Tuning a nanobody against an Enterobacterales nucleoside transporter

The starting design is a 123-residue nanobody that sits across several strands of its target, a protein from Enterobacterales annotated as a nucleoside transporter. Every structure and every effect on binding here is computed, not measured.

Target sequence: MKEGIYTVVFESSQQSVGEGVVVINNGRVHGGDMAFTIRGIMKRPVMELEVHYYNRDIPSVLGMEEDYWLEMSYREAGEGRYVFSGHVKGHPERMLKACAVFLTPLLK

Starting binder: EVQLVESGGGLVQPGGSLTLSCAASGFTVSSYLMAWYRQAPGKKRELVAYIFRHGFTRYMDSVKGRFTISRDNAKNSVYLQMNSLRAEDTAVYYCAKAGPGGRIDSSDNPDYWGQGTLVTVSS

Predicted structure:
């Protein structure tokens, strides 16, 4: 996955839609939105993302009430575009899809 | 003051077409995630399509290839072009704006939803 800053739109099996920002650097993903932070190591076939739910005033798109981990796979869907699919670890019915679109390269 | 006003609903035969409009005031549509939802009688409101600030669009599987979401920044409006309509498309259609948390379906706040426009598809 190309290093850079990405905008992300995500949708859940609960039919909630949201947006966030992530950074891909040195095989790692960091980012979040106004409710969560996410951190993980890019790997195949499945990566794990740590989700920290820091702003409980904004409901989870996945119906979670605590911190959780996501099990996600990803593929390239065009130049600078990546699609992620997965679920909450231990809750396979709580599914998440996301599309990441490249915005900006990292500073040197 | 945020307002969303849907229009363009009506009665149409199967296979027909309609264009729904969502006129926005109090904010700029291109600055937000905007969506169309629908609610059939006795069912939960469901996501139909959305348009992301950078123009990226997505559709539920049952409408993909038949419906197109778009926006016109000069008119500050969002549209849903509906083609090849089917009986199961009968519903009240709502325009929605993302709220402060970047979420559409996280609040029942009426400032982020329009009043709805009825689409009836019947023989």
């Amino acid at each position: 996955m190309k290093e850079g800053i990405y905008t992300v739109v995500f949708e859940s099996s609960q039919q909630s839609v949201g947006e966030g920002v992530v950074v891909i650097n040195n095989g790692r993903v960091h980012g979040g939105d106004m409710a969560f932070t996410i951190r993980g190591i890019m790997k195949r076939p499945v990566m794990e993302l740590e989700v920290h739910y820091y702003n409980r005033d904004i409901p989870s798109v996945l119906g979670m009430e605590e911190d959780y981990w996501l099990e996600m796979s990803y593929r390239e869907a065009g130049e600078g575009r990546y699609v992620f699919s997965g679920h909450v670890k231990g809750h396979p019915e709580r599914m998440l899809k996301a599309c990441a679109v490249f915005l900006t390269p990292l500073l040197k | 003051e945020v307002q969303l006003v849907e229009s363009g609903g009506g009665l149409v035969q199967p296979g027909g077409s309609l264009t729904l409009s969502c006129a926005a005031s109090g904010f700029t549509v291109s600055s937000y995630l905007m969506a169309w939802y629908r609610q059939a009688p006795g069912k939960k409101r469901e996501l139909v399509a959305y348009i992301f600030r950078h123009g990226f669009t997505r559709y539920m599987d049952s409408v993909k290839g038949r419906f197109t979401i778009s926006r016109d920044n000069a008119k500050n409006s969002v549209y849903l072009q509906m083609n090849s309509l089917r009986a199961e498309d009968t519903a009240v259609y709502y325009c929605a704006k993302a709220g402060p948390g970047g979420r559409i379906d996280s609040s029942d706040n009426p400032d982020y939803w329009g009043q709805g426009t009825l689409v009836t598809v019947s023989s």

Numbering runs sequentially along each chain, without an antibody scheme. The binder's CDR3 lies along a target strand, with G102 and I104 making backbone hydrogen bonds to target E19 and V17. CDR2 covers the patch around target V9, while binder R53, R58 and R103 form salt bridges with target E19, E11 and D33. Each mutant is compared with the working design, the best one so far.

Problem: Binder D105, in CDR3, only grazes target S16. Is predicted binding preserved, improved or reduced following D105V?

Solution: Improved. The valine rests against target P59, and a small nonpolar group probably suits that proline ring better than a charge does. D105V joins the working design.

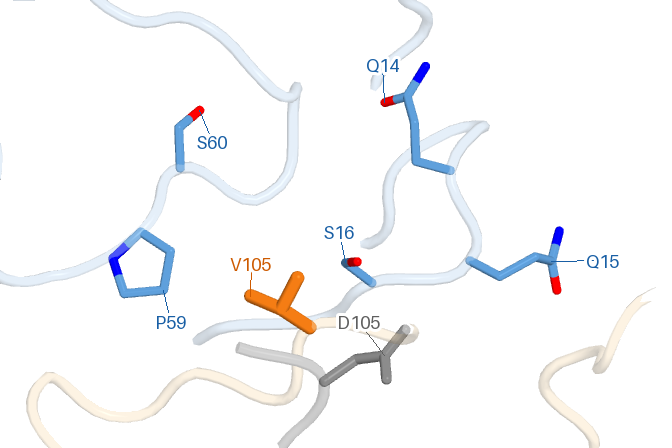
D105V beside target S16 and P59, with the old side chain gray, the new one orange and target residues blue. These views use one predicted model apiece and draw its polar contacts as dashes; only those that persist from model to model count as bonds in the text.

Problem: Binder S106, in CDR3, hydrogen bonds to the backbone of target Q14, touches target Q15 and bonds to target S16 through its own backbone. What is the net effect of S106Y?

Solution: A net loss in predicted binding. Tyrosine keeps only the S16 bond, perhaps because its ring cannot settle where serine fits. Serine stays.

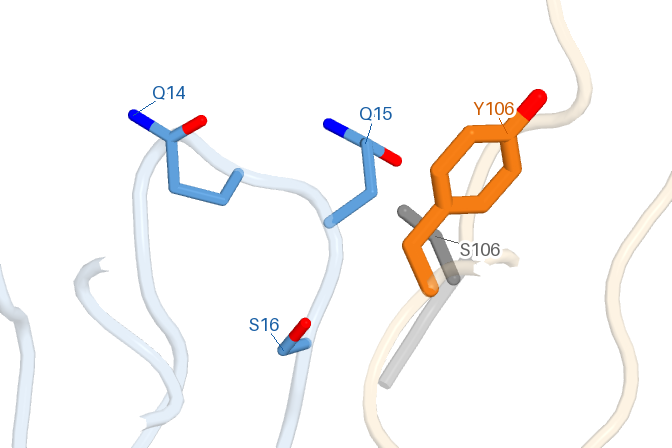
S106Y with target Q14, Q15 and S16.

Problem: Binder I104 pairs backbones with target V17 and also packs against it. Does I104L improve modelled binding, or is it a liability?

Solution: It's a liability. Leucine keeps both contacts, but binder Y37 loses its packing on target Q15, and binder L47 its hydrogen bond there. The different branching may shift how the framework sits.

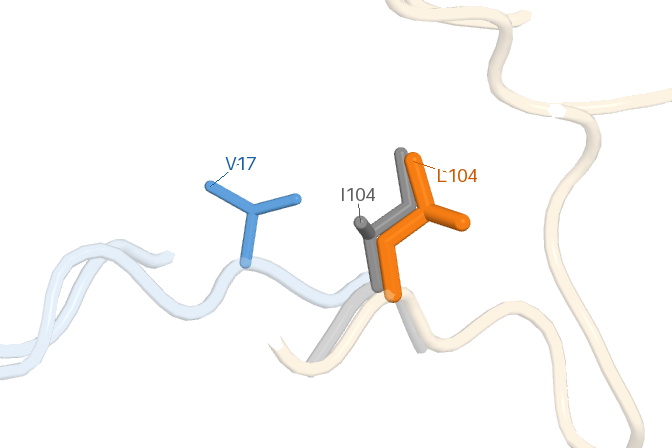
I104L with target V17.

Problem: Binder Y50, in CDR2, lies over target V9 and V17. Were the binder to carry Y50K, how would it fare?

Solution: Far worse, by prediction. No reliable bound arrangement emerges, so there are no contacts to read. Replacing a broad ring with a charged chain probably leaves the valines poorly covered.

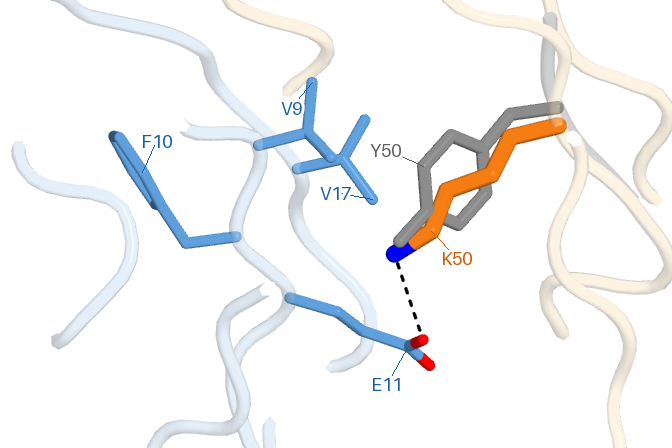
Y50K with target V9, F10, E11 and V17.

Problem: Binder L33, in CDR1, sits against target V17 and G18. Does L33W push predicted affinity up or down?

Solution: Down, sharply, and the binder can no longer be placed with confidence. Packing on a glycine means lying close to the target's backbone, which may leave too little room for tryptophan.

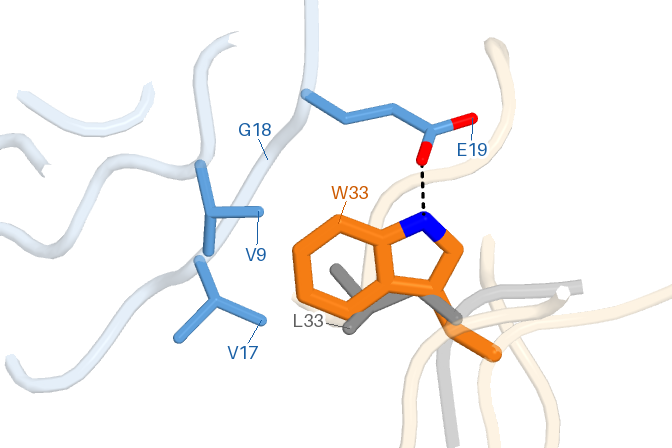
L33W with target V17, G18 and E19.

Problem: Binder S106 contacts target Q14, Q15 and S16. Is computed binding preserved, improved or reduced following S106R?

Solution: Reduced. Arginine still leans on Q15 but gives up both hydrogen bonds, and its extra reach finds no new partner that might repay the loss.

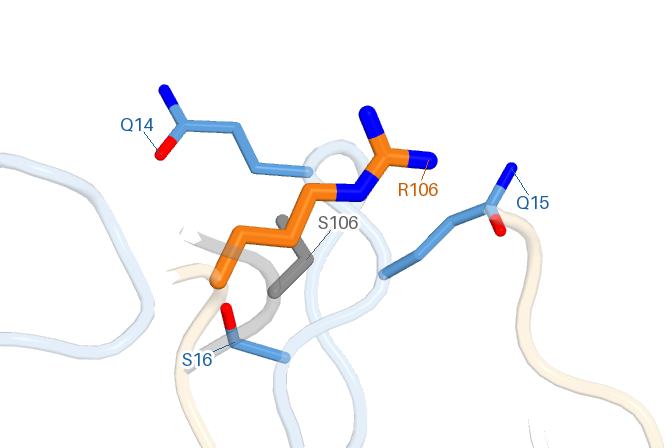
S106R with target Q14, Q15 and S16.

Problem: Binder R53, in CDR2, lies against target E19 and forms a salt bridge with it. What is the net effect of R53N?

Solution: No net effect is predicted. Asparagine hardly reaches E19, which suggests that the salt bridge adds little, as often happens when water competes for the charges. The working design keeps arginine.

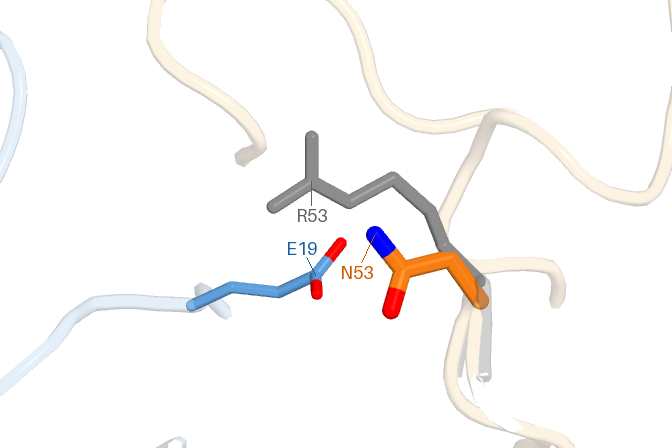
R53N with target E19.

Problem: Binder I104 meets target V17 through both packing and a backbone bond. Does I104Q improve binding, or is it a liability?

Solution: It's a severe predicted liability, leaving no trustworthy model of the complex. A polar amide is probably a poor partner for the valine, which offers it no side-chain hydrogen bond.

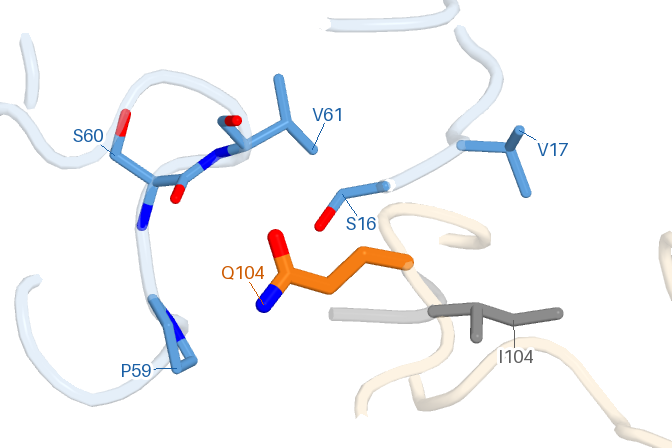
I104Q with target S16, V17, P59 and V61.

Problem: Were the binder to carry I104V, shortening that same side chain on target V17 by one carbon, how would it fare?

Solution: It is expected to fare worse. The backbone bond survives, but the packing on V17 disappears. Taken with leucine and glutamine, this suggests that the site rewards isoleucine's length, branching and nonpolar character together.

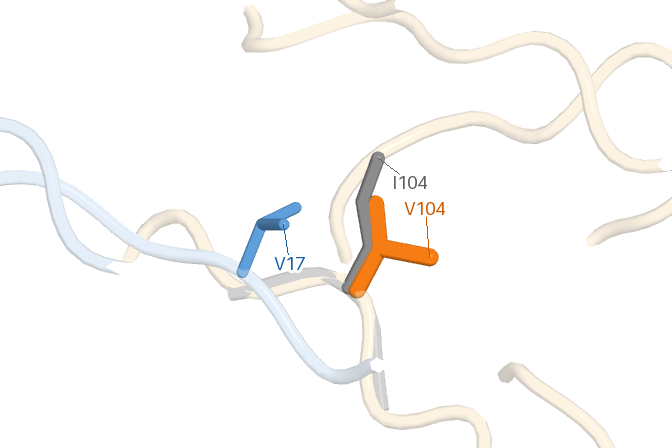
I104V with target V17.

Problem: Binder L33 covers target V17 and G18. Which way does L33Y move predicted affinity?

Solution: A long way down, with no dependable placement of the binder. Both large aromatics tried here fare badly, so crowding is a reasonable guess. The working design still carries only D105V.

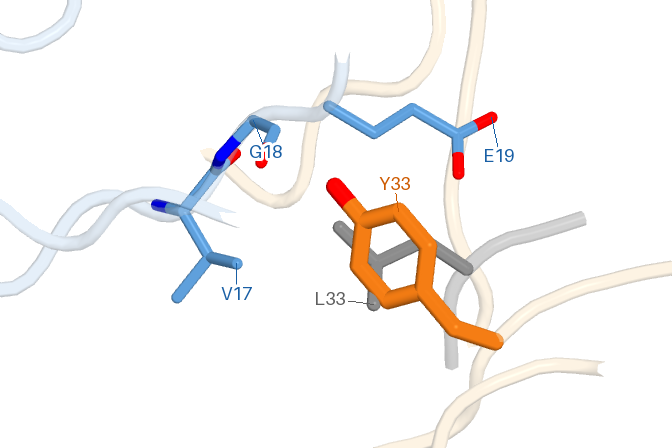
L33Y with target V17, G18 and E19.

Problem: Binder F52, in CDR2, rests on target V9. Is predicted binding preserved, improved or reduced following F52N?

Solution: Improved. Asparagine keeps the V9 contact, touches target E19 and hydrogen bonds to target T7. Binder L33, H54 and R58 also gain packing on target E19, L103 and V9, respectively. A small amide seems to suit the polar rim of this patch and may let its neighbours settle closer. F52N is carried forward.

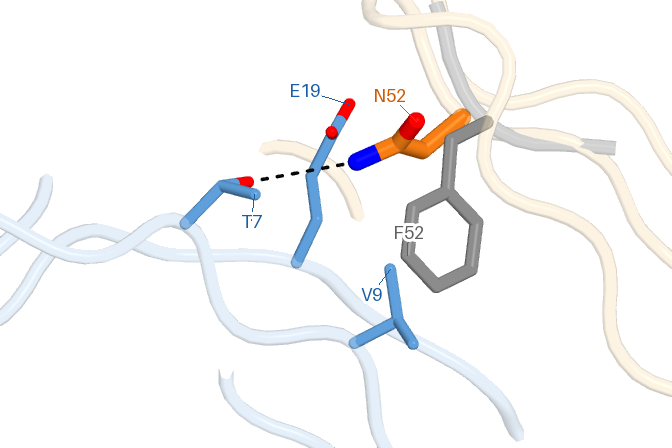
F52N with target T7, V9 and E19.

Problem: Binder F56, in CDR2, touches target V9, R81, C99 and V101. What is the net effect of F56L?

Solution: A net gain in predicted binding. Leucine keeps the nonpolar partners and drops R81, while binder Y50 gains a hydrogen bond to the backbone of target E11. The smaller side chain may let CDR2 seat more snugly. F56L enters the working design.

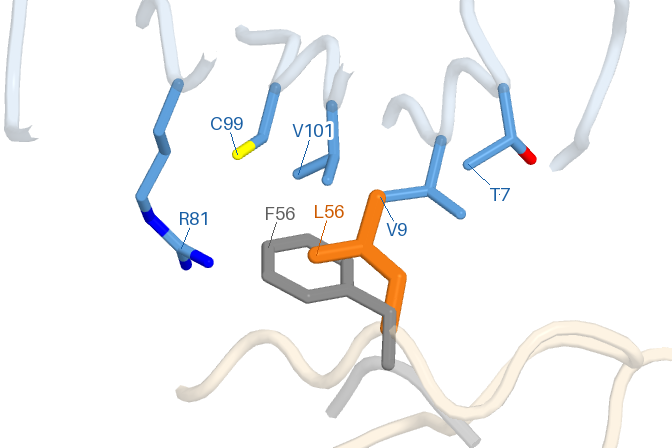
F56L with target V9, R81, C99 and V101.

Problem: Binder G102, in CDR3, pairs its backbone with that of target E19. Does G102L improve modelled binding, or is it a liability?

Solution: It's a major liability. Leucine loses that bond and merely brushes target G18 and E19. Binder Y50 and R103 lose hydrogen bonds to the target's backbone too. Glycine's small size or flexibility probably permits the close approach of the chains.

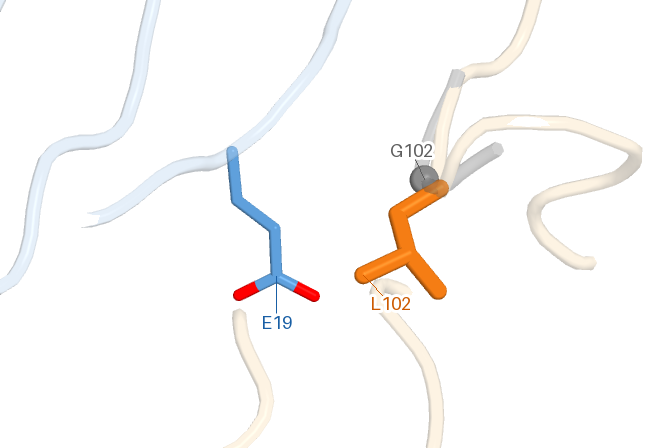
G102L with target E19.

Problem: Binder N52 now hydrogen bonds to target T7 and E19 and packs against target V9 and E19. How would a mutant carrying N52L fare?

Solution: Far worse than the working design, the prediction says. Leucine retains the packing but neither bond, and binder L33 and Y50 also lose hydrogen bonds. Since leucine is close to asparagine in size, the advantage over phenylalanine probably depends on polarity and not just on shedding bulk.

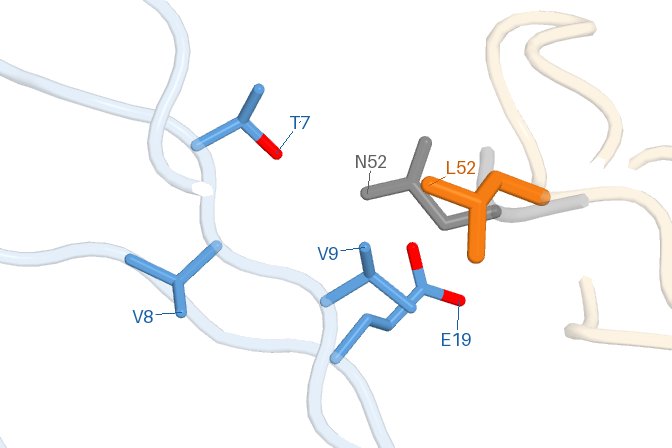
N52L with target T7, V9 and E19.

Problem: Binder V105 rests against target P59. Does V105T push predicted affinity up or down?

Solution: Neither direction, it seems. Threonine keeps P59 and adds target S16, though binder L33 and R103 lose some contacts. Its valine-like shape may supply what the original aspartate lacks. Valine stays in the working design.

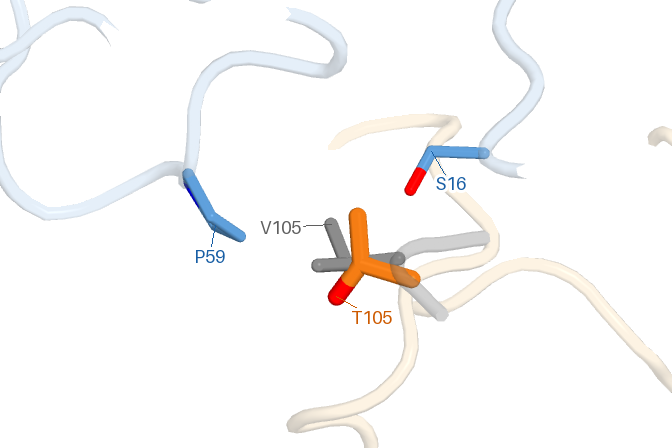
V105T with target S16 and P59.

Problem: Binder S106 now touches target Q15 and bonds through its backbone to target S16. Is predicted binding preserved, improved or reduced following S106H?

Solution: Preserved. Histidine keeps both contacts, whereas tyrosine and arginine each lose one of them. Holding both may matter more than size, although those mutants come from an earlier working design. Serine is retained.

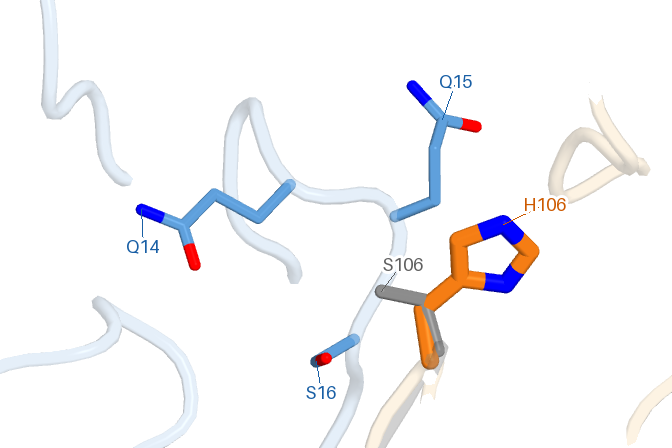
S106H with target Q14, Q15 and S16.

Problem: Binder Y50 now covers target V9, E11 and V17, and hydrogen bonds to E11 and to the target backbone at F10 and E11. What is the net effect of Y50E?

Solution: A large net loss in predicted binding. Glutamate still touches the valines but makes none of those bonds, and binder M60 loses contact with target E11. Repulsion from E11 may contribute, but lysine also fares badly, so losing the tyrosine is the likelier common cause.

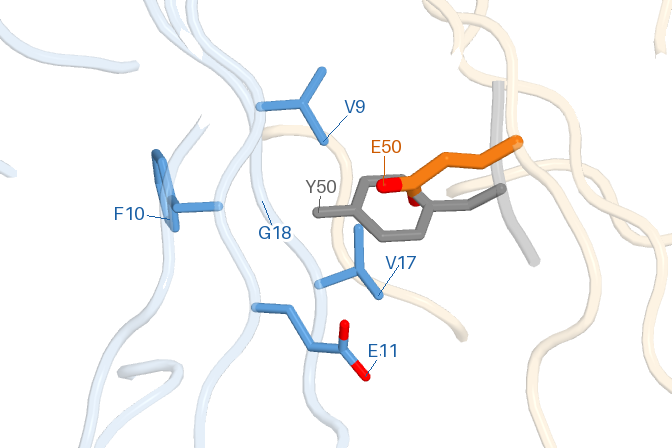
Y50E with target V9, F10, E11 and V17.

The best design overall carries the substitutions F52N, F56L and D105V. It is predicted to bind far better than the starting design, with a confidently modelled interface.

Final binder: EVQLVESGGGLVQPGGSLTLSCAASGFTVSSYLMAWYRQAPGKKRELVAYINRHGLTRYMDSVKGRFTISRDNAKNSVYLQMNSLRAEDTAVYYCAKAGPGGRIVSSDNPDYWGQGTLVTVSS

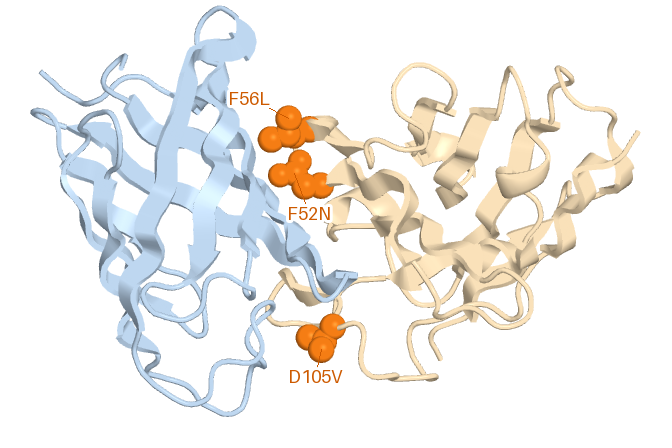
The final complex, with the target pale blue, the binder pale orange and the side chains from F52N, F56L and D105V as orange spheres.

Against this target, the predictions favor a CDR3 that lies close along the strand from target Q15 to E19. That means glycine at binder position 102, isoleucine at 104, a small branched residue such as valine or threonine at 105, and serine or histidine at 106. Over target V9 and V17 and their neighbours, they favor leucine at binder positions 33 and 56, tyrosine at 50 and a hydrogen-bonding asparagine at 52. The salt bridge from binder 53 appears dispensable, while those from R58 and R103 persist but are untested.

On the binder, the predictions argue against large aromatics at 33, either charge at 50, a purely nonpolar side chain at 52, bulk at 102, even close relatives of isoleucine at 104, and tyrosine or arginine at 106. What they reward is closely fitted packing on the target's nonpolar patches that leaves the surrounding hydrogen bonds intact.